# Reading an antibody interface on a mycobacterial transposase

One aspartate, on a loop of a transposase from Mycobacteriaceae, is touched by both chains of the starting antibody Fv. Beside it, the target's strands offer a mix of arginines and hydrophobic side chains. All structures here are computed, and every binding verdict is a prediction from the modelled interface rather than a measurement.

Target sequence: MTTTDERHEISQLAESGGWLHRDVDRVDVYQRGANRIRVVWQGADTISGATLYQDDIMTTYTRELATLNGWLKR

Starting design: VH: QVQLVQSGAEVKKPGASVKVSCKASGYNVTLYFINWMRQAPGQGLEWMGWINYYSGSTKYADKFQGRVTFTLDTSISTAYMELSRLRSDDTAVYYCARMDWFEYYIDYWGQGTLVTVSS VL: DVVMTQSPLSLPVTLGQPASISCRSSQSLVVPDGATYLHWYLQKPGQSPQLLIYKVSNRFSGVPDRFSGSGSGTDFTLKISRVEAEDVGVYYCMQLFGIPRTFGQGTKLEIK

Residues are numbered sequentially along each chain, not by an antibody scheme. Each mutant is made from the best design so far and compared with it.

## The CDR3 loops and the charged contacts

Heavy-chain Phe102, in CDR-H3, rests against target Arg22, Asp23 and Val29, with a backbone hydrogen bond to Arg36. What is the verdict on F102M: tighter, looser or the same?

Result: Far looser, by prediction. No reliable pose emerges, but a flexible methionine may be a poor substitute for a flat ring on these strands.

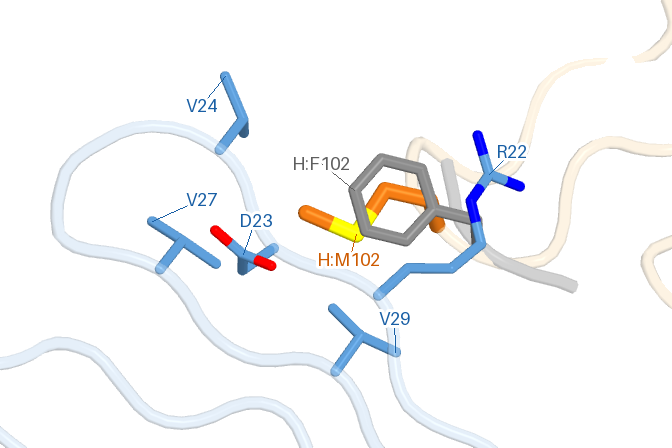
Heavy-chain F102M, with the old side chain gray, the new one orange, and target residues including Arg22, Asp23 and Val29 blue. The close-ups each come from a single predicted structure, whose polar contacts are dashed; the description keeps to bonds found in a majority of the models.

Light-chain Asp33, in CDR-L1, lies against target Arg38, forms a salt bridge with it and hydrogen-bonds to Thr51. Hypothetically, would D33A leave the antibody worse at binding the target, or better?

Result: Much worse, as modelled. The mutant cannot be placed with confidence, plausibly because alanine supplies neither the charge nor the hydrogen bond.

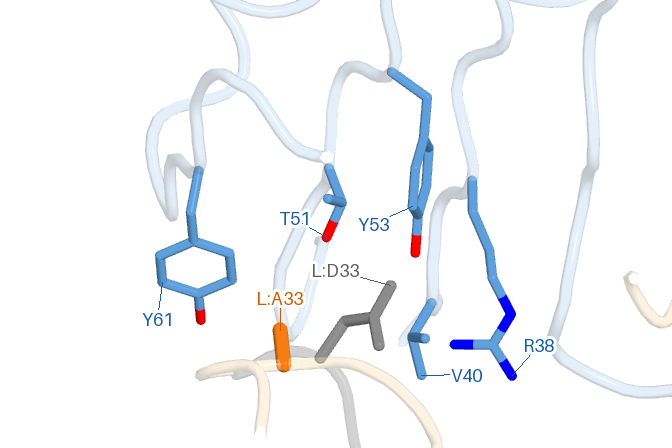
Light-chain D33A near target Arg38, Val40 and Thr51.

Light-chain Arg101, in CDR-L3, holds the loop aspartate, target Asp56, through a salt bridge and a hydrogen bond to its backbone. Would R101Y give a stronger or weaker binder?

Result: Far weaker, the prediction says. The pose is uncertain, and losing the positive partner for the aspartate is a likely cause.

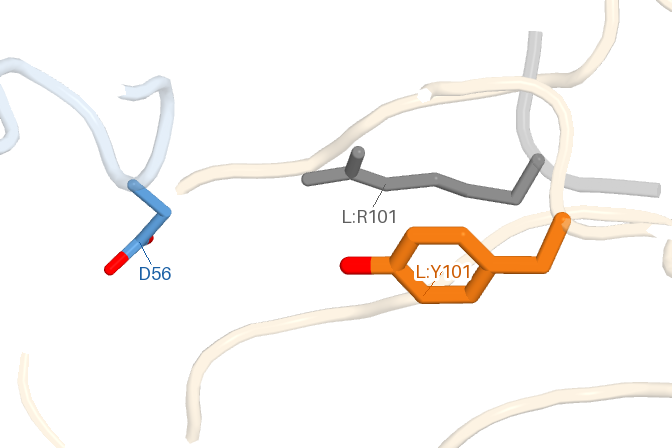
Light-chain R101Y beside target Asp56.

Heavy-chain Met99, in CDR-H3, also leans on target Asp56. Is M99L worth pursuing?

Result: Yes, it is predicted to bind better, and it is carried forward. Leucine only grazes the aspartate. Elsewhere, heavy-chain Ser55 gains a hydrogen bond to target Asp55, heavy-chain Phe102 reaches target Val24, and light-chain Asp33 meets target Val40, while light-chain Tyr37 stops packing against target Tyr53. The shorter side chain may let neighbouring loops settle.

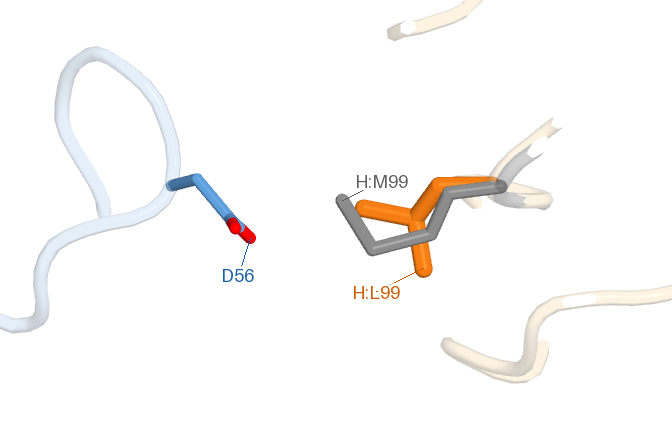
Heavy-chain M99L beside target Asp56.

Heavy-chain Tyr104, in CDR-H3, touches target Arg36 and Asp56, hydrogen-bonding to the aspartate's side chain and backbone. Is Y104K a gain, a loss or neutral?

Result: A large predicted gain, and it joins M99L in the best design so far. Lysine forms a salt bridge with target Asp56 and lies along Arg36 and Tyr53. Heavy-chain Leu99 now packs against that aspartate, while heavy-chain Trp50 loses its contacts with it and heavy-chain Ser55 gives up its new bond. The charge pair probably outweighs these losses.

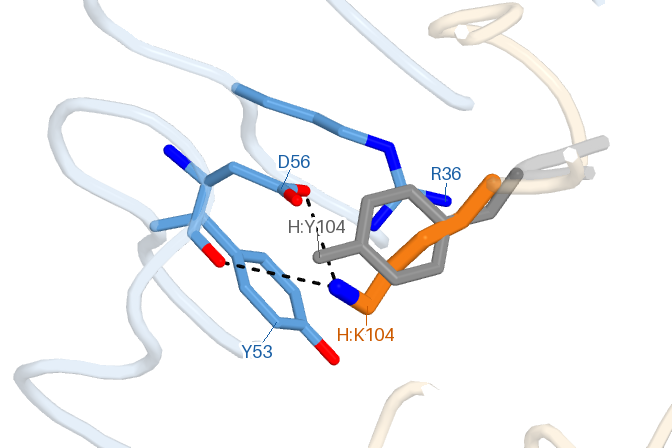
Heavy-chain Y104K among target Arg36, Tyr53 and Asp56.

## The target's glycine loop and nearby strands

Heavy-chain Tyr54, in CDR-H2, covers target Gly33. With Y54T, is binding tighter, looser or the same?

Result: About the same in the model, so tyrosine stays. Threonine scarcely reaches the glycine, suggesting that this contact contributes little.

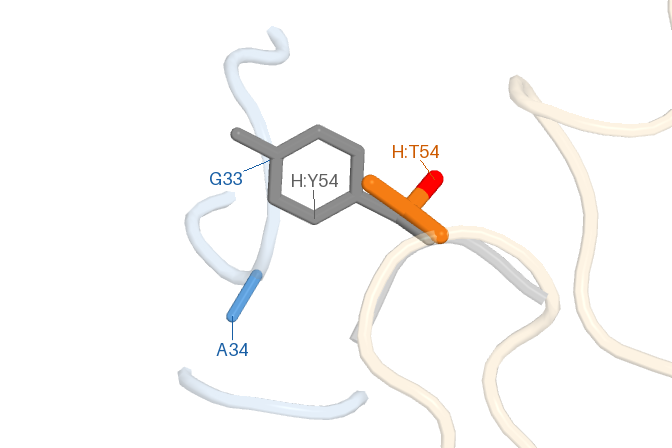
Heavy-chain Y54T by target Gly33 and Ala34.

Light-chain Tyr37, in CDR-L1, now hydrogen-bonds to target Arg36. Would Y37D be better or worse?

Result: Predicted binding is far worse. The aspartate finds no steady partner, probably being too short. Heavy-chain Phe102 loses its backbone bond to target Arg36, heavy-chain Leu99 and Lys104 lose packing, and the lysine's charge sits close to that arginine, where repulsion is likely.

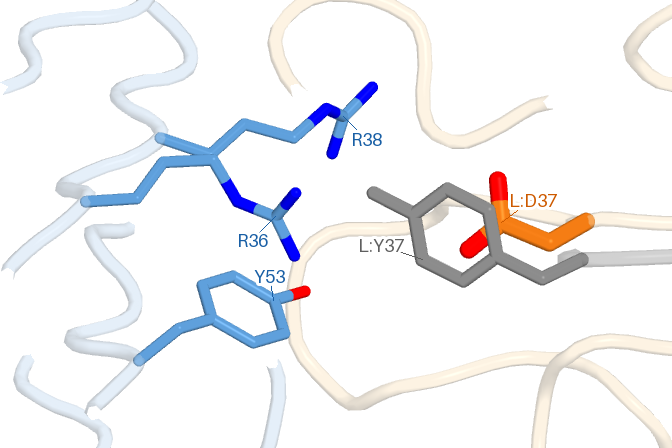
Light-chain Y37D with target Arg36, Arg38 and Tyr53.

Heavy-chain Trp101, in CDR-H3, spans target Leu20, Arg22, Val29 and Gln31, with a backbone hydrogen bond to Arg36. If W101L were made, would the binder be stronger or weaker?

Result: Weaker, as computed. Leucine keeps the backbone bond and touches target Gln31 and Asp56, but leaves the rest of the patch. Heavy-chain Asp100 gains a salt bridge to target Arg22 as nearby contacts shift, which apparently cannot replace the broad ring.

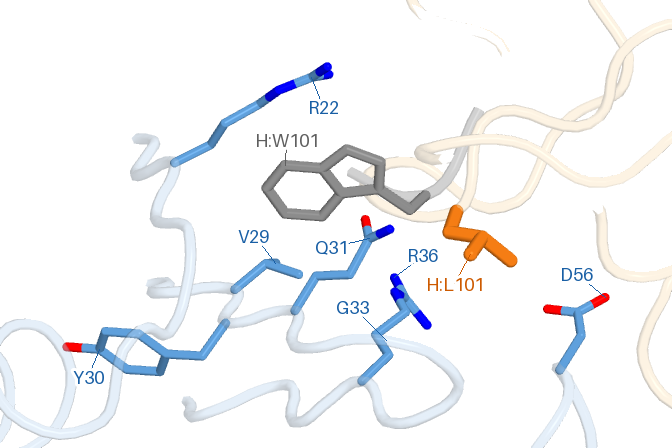
Heavy-chain W101L with target Arg22, Val29, Gln31 and Arg36.

Heavy-chain Y54Q puts a flexible amide in place of the ring on target Gly33. Is it worth pursuing?

Result: Not for binding, which is predicted to be about unchanged. Glutamine touches the glycine and hydrogen-bonds to its backbone, and light-chain Ile99 meets target Ile57. The new bond may merely replace one to water, and the edit is not kept.

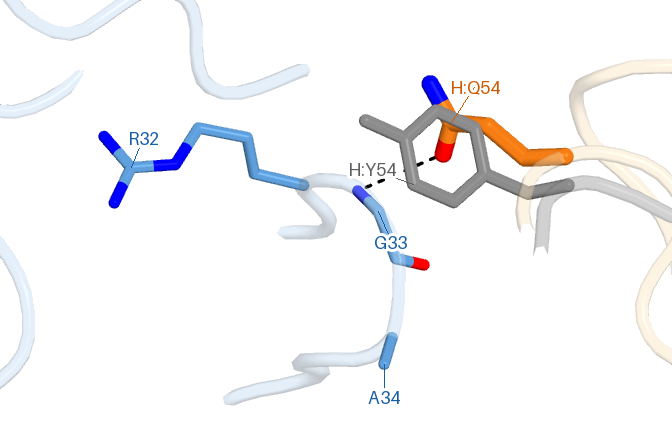
Heavy-chain Y54Q by target Arg32, Gly33 and Ala34.

## CDR-L1 and CDR-H3

Light-chain D33E lengthens the acid that pairs with target Arg38 and bonds to Thr51. Is that a gain, a loss or neutral?

Result: A large computed loss, with no dependable pose. Since the charge is preserved, the position seems to need aspartate's reach as well.

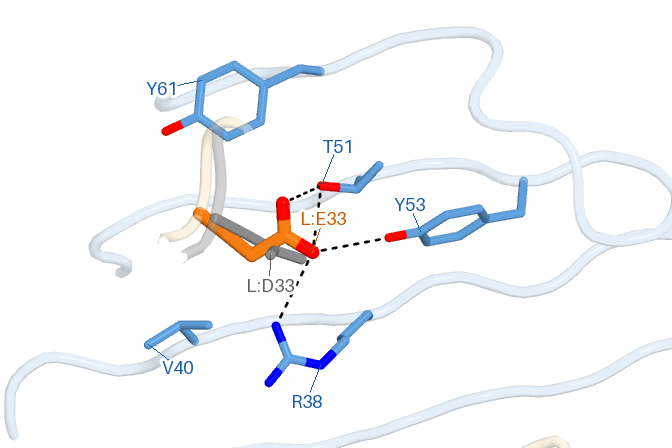
Light-chain D33E near target Arg38, Val40 and Thr51.

Light-chain Val31, in CDR-L1, only brushes target Thr51, Tyr53 and Met58. What is the verdict on V31H: tighter, looser or the same?

Result: Predicted to be far looser. No trustworthy pose is found, and valine's faint contacts do not explain the drop. There may be too little room for histidine.

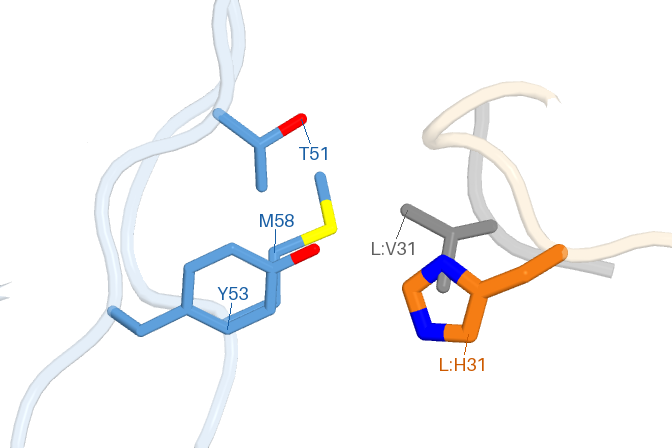
Light-chain V31H facing target Thr51, Tyr53 and Met58.

Heavy-chain Phe102 now covers target Arg22, Asp23, Val24 and Val29, still with its backbone bond to Arg36. Would the F102P mutant be expected to hold the target better, or worse?

Result: Far worse in the prediction, which leaves the pose unresolved. Proline removes both the aromatic ring and the backbone NH, and may also distort the loop.

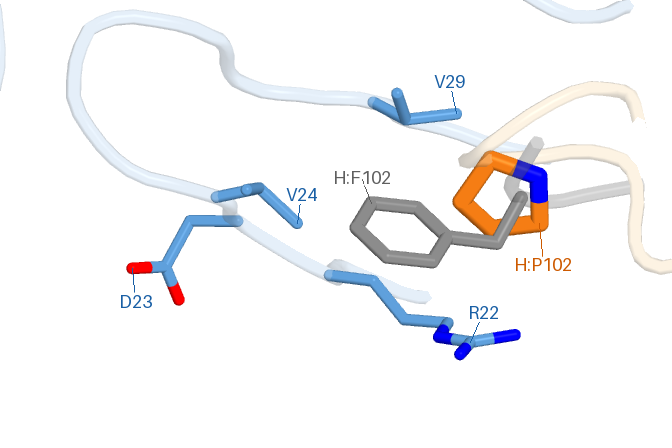
Heavy-chain F102P with target Arg22, Asp23, Val24 and Val29.

Heavy-chain Leu99 sits against target Asp56. Would L99Y give a stronger or weaker binder?

Result: Much weaker, as modelled, and without a convincing pose. With leucine ahead of methionine and tyrosine, the space probably suits a compact hydrophobic group.

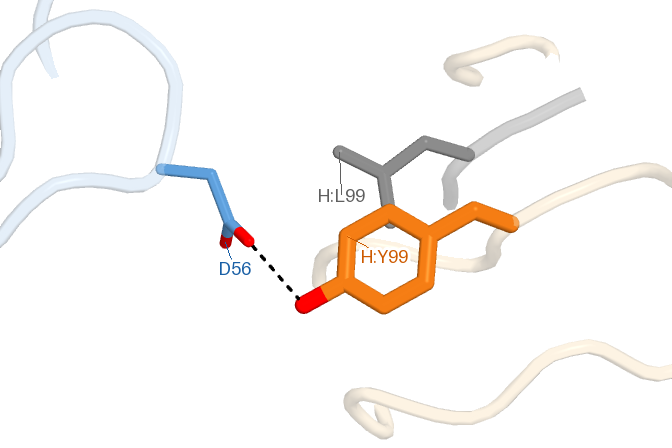
Heavy-chain L99Y beside target Asp56.

## The target's acidic loop and adjoining strand

Heavy-chain Ser57, in CDR-H2, hydrogen-bonds to target Asp55. Is S57T worth pursuing?

Result: Not for binding, which is expected to stay about level, so serine remains. Threonine trades the bond for packing against the same aspartate, suggesting that the bond is dispensable.

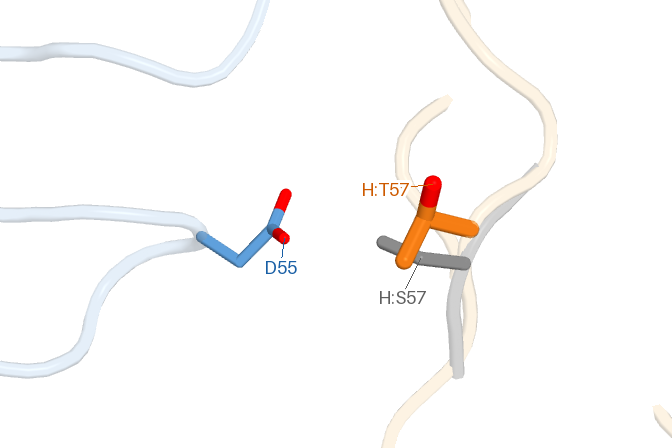
Heavy-chain S57T beside target Asp55.

Light-chain Pro32, in CDR-L1, nestles against target Met58 and Tyr61. Is P32G a gain, a loss or neutral?

Result: A large predicted loss. Glycine retains only a glancing contact with the tyrosine. Proline probably provides both hydrophobic surface and a stiffer loop.

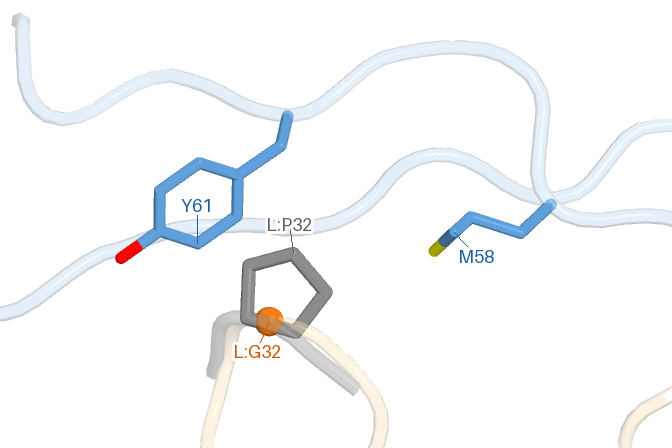
Light-chain P32G with target Met58 and Tyr61.

Heavy-chain S57Y swaps the serine bonded to target Asp55 for an aromatic residue. Is binding tighter, looser or the same?

Result: Far looser, as computed. Tyrosine lies on target Gly33 and Ala34 instead. Despite new contacts elsewhere, heavy-chain Leu99 loses its packing with target Asp56, and heavy-chain Lys104 with target Tyr53. Since threonine is tolerated, bulk that shifts the pose is a likelier cause than the missing bond.

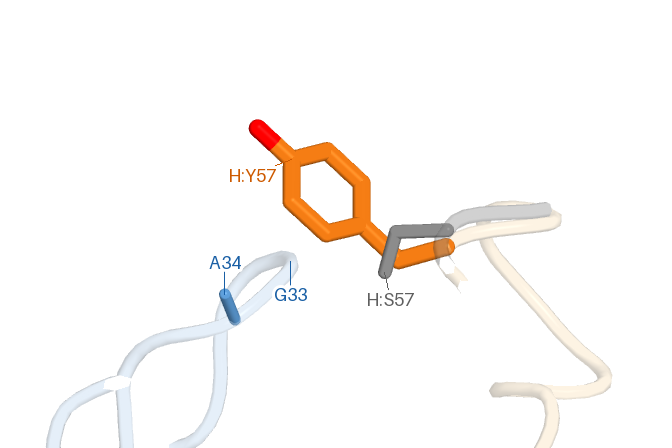
Heavy-chain S57Y by target Gly33 and Ala34, with the old binder laid onto the new pose.

Light-chain Asp33 still engages target Arg38 and Thr51. With heavy-chain M99L and Y104K in place, would light-chain D33A be better or worse?

Result: Again far worse by prediction, with no settled pose. The heavy-chain gains apparently cannot cover for this aspartate.

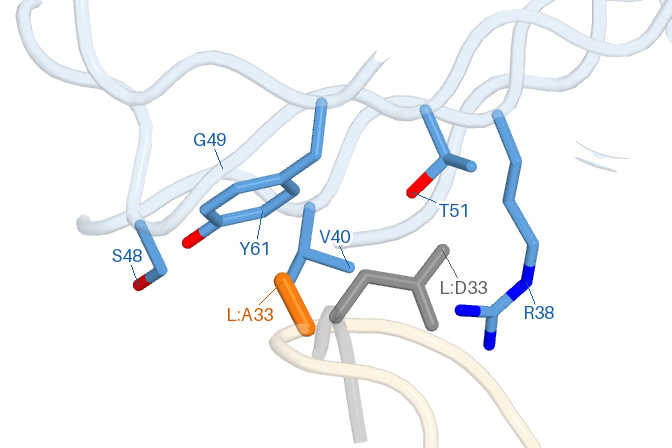
Light-chain D33A near target Arg38, Thr51 and Tyr61.

Heavy-chain Phe33, in CDR-H1, lies across target Asp55 and Asp56. If F33K were made, would the binder be stronger or weaker?

Result: Weaker, the model predicts. The new lysine touches target Asp56 and forms a salt bridge with it, but heavy-chain Lys104 loses its own bridge, and both it and heavy-chain Leu99 lose packing. The lysines seem to compete for one carboxylate, and contacts gained elsewhere do not compensate.

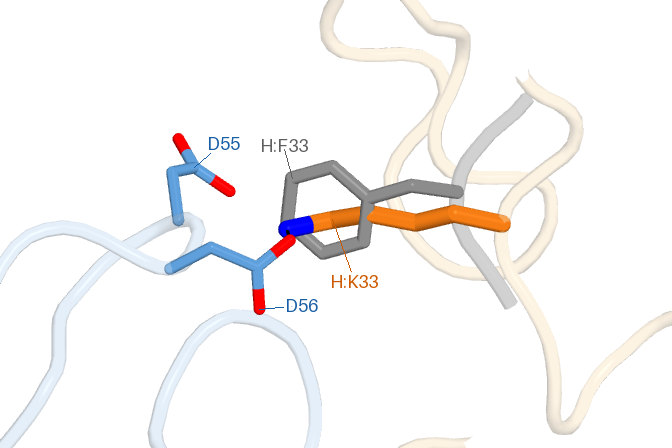
Heavy-chain F33K beside target Asp55 and Asp56.

## The whole interface

The best design overall carries heavy-chain M99L and Y104K. It is predicted to bind far better than the start, with a confidently modelled interface.

Final design: VH: QVQLVQSGAEVKKPGASVKVSCKASGYNVTLYFINWMRQAPGQGLEWMGWINYYSGSTKYADKFQGRVTFTLDTSISTAYMELSRLRSDDTAVYYCARLDWFEKYIDYWGQGTLVTVSS VL: DVVMTQSPLSLPVTLGQPASISCRSSQSLVVPDGATYLHWYLQKPGQSPQLLIYKVSNRFSGVPDRFSGSGSGTDFTLKISRVEAEDVGVYYCMQLFGIPRTFGQGTKLEIK

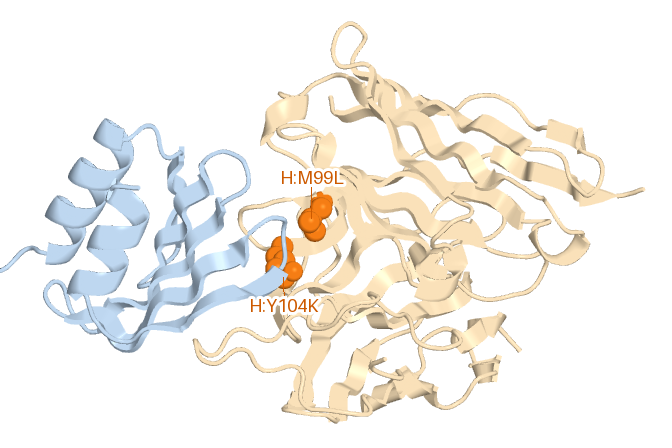
The final complex, with the target pale blue, the binder pale orange, and heavy-chain M99L and Y104K as orange spheres.

What does this target want? Around target Asp56, the predictions favor positive charges at heavy-chain 104 and light-chain 101, supported by leucine at heavy-chain 99 and phenylalanine at heavy-chain 33. Over the strands near target Arg22 and Val29, they favor the broad rings of heavy-chain Trp101 and Phe102. They also favor light-chain Asp33 for target Arg38, light-chain Pro32 for target Met58 and Tyr61, and light-chain Tyr37 for target Arg36.

Heavy-chain 54 accepts threonine or glutamine, and heavy-chain 57 threonine, without predicted benefit. The predictions argue against bulky rings at heavy-chain 57 and 99 or light-chain 31, trimming or lengthening light-chain Asp33, and adding a lysine at heavy-chain 33, where it seems to compete with heavy-chain Lys104.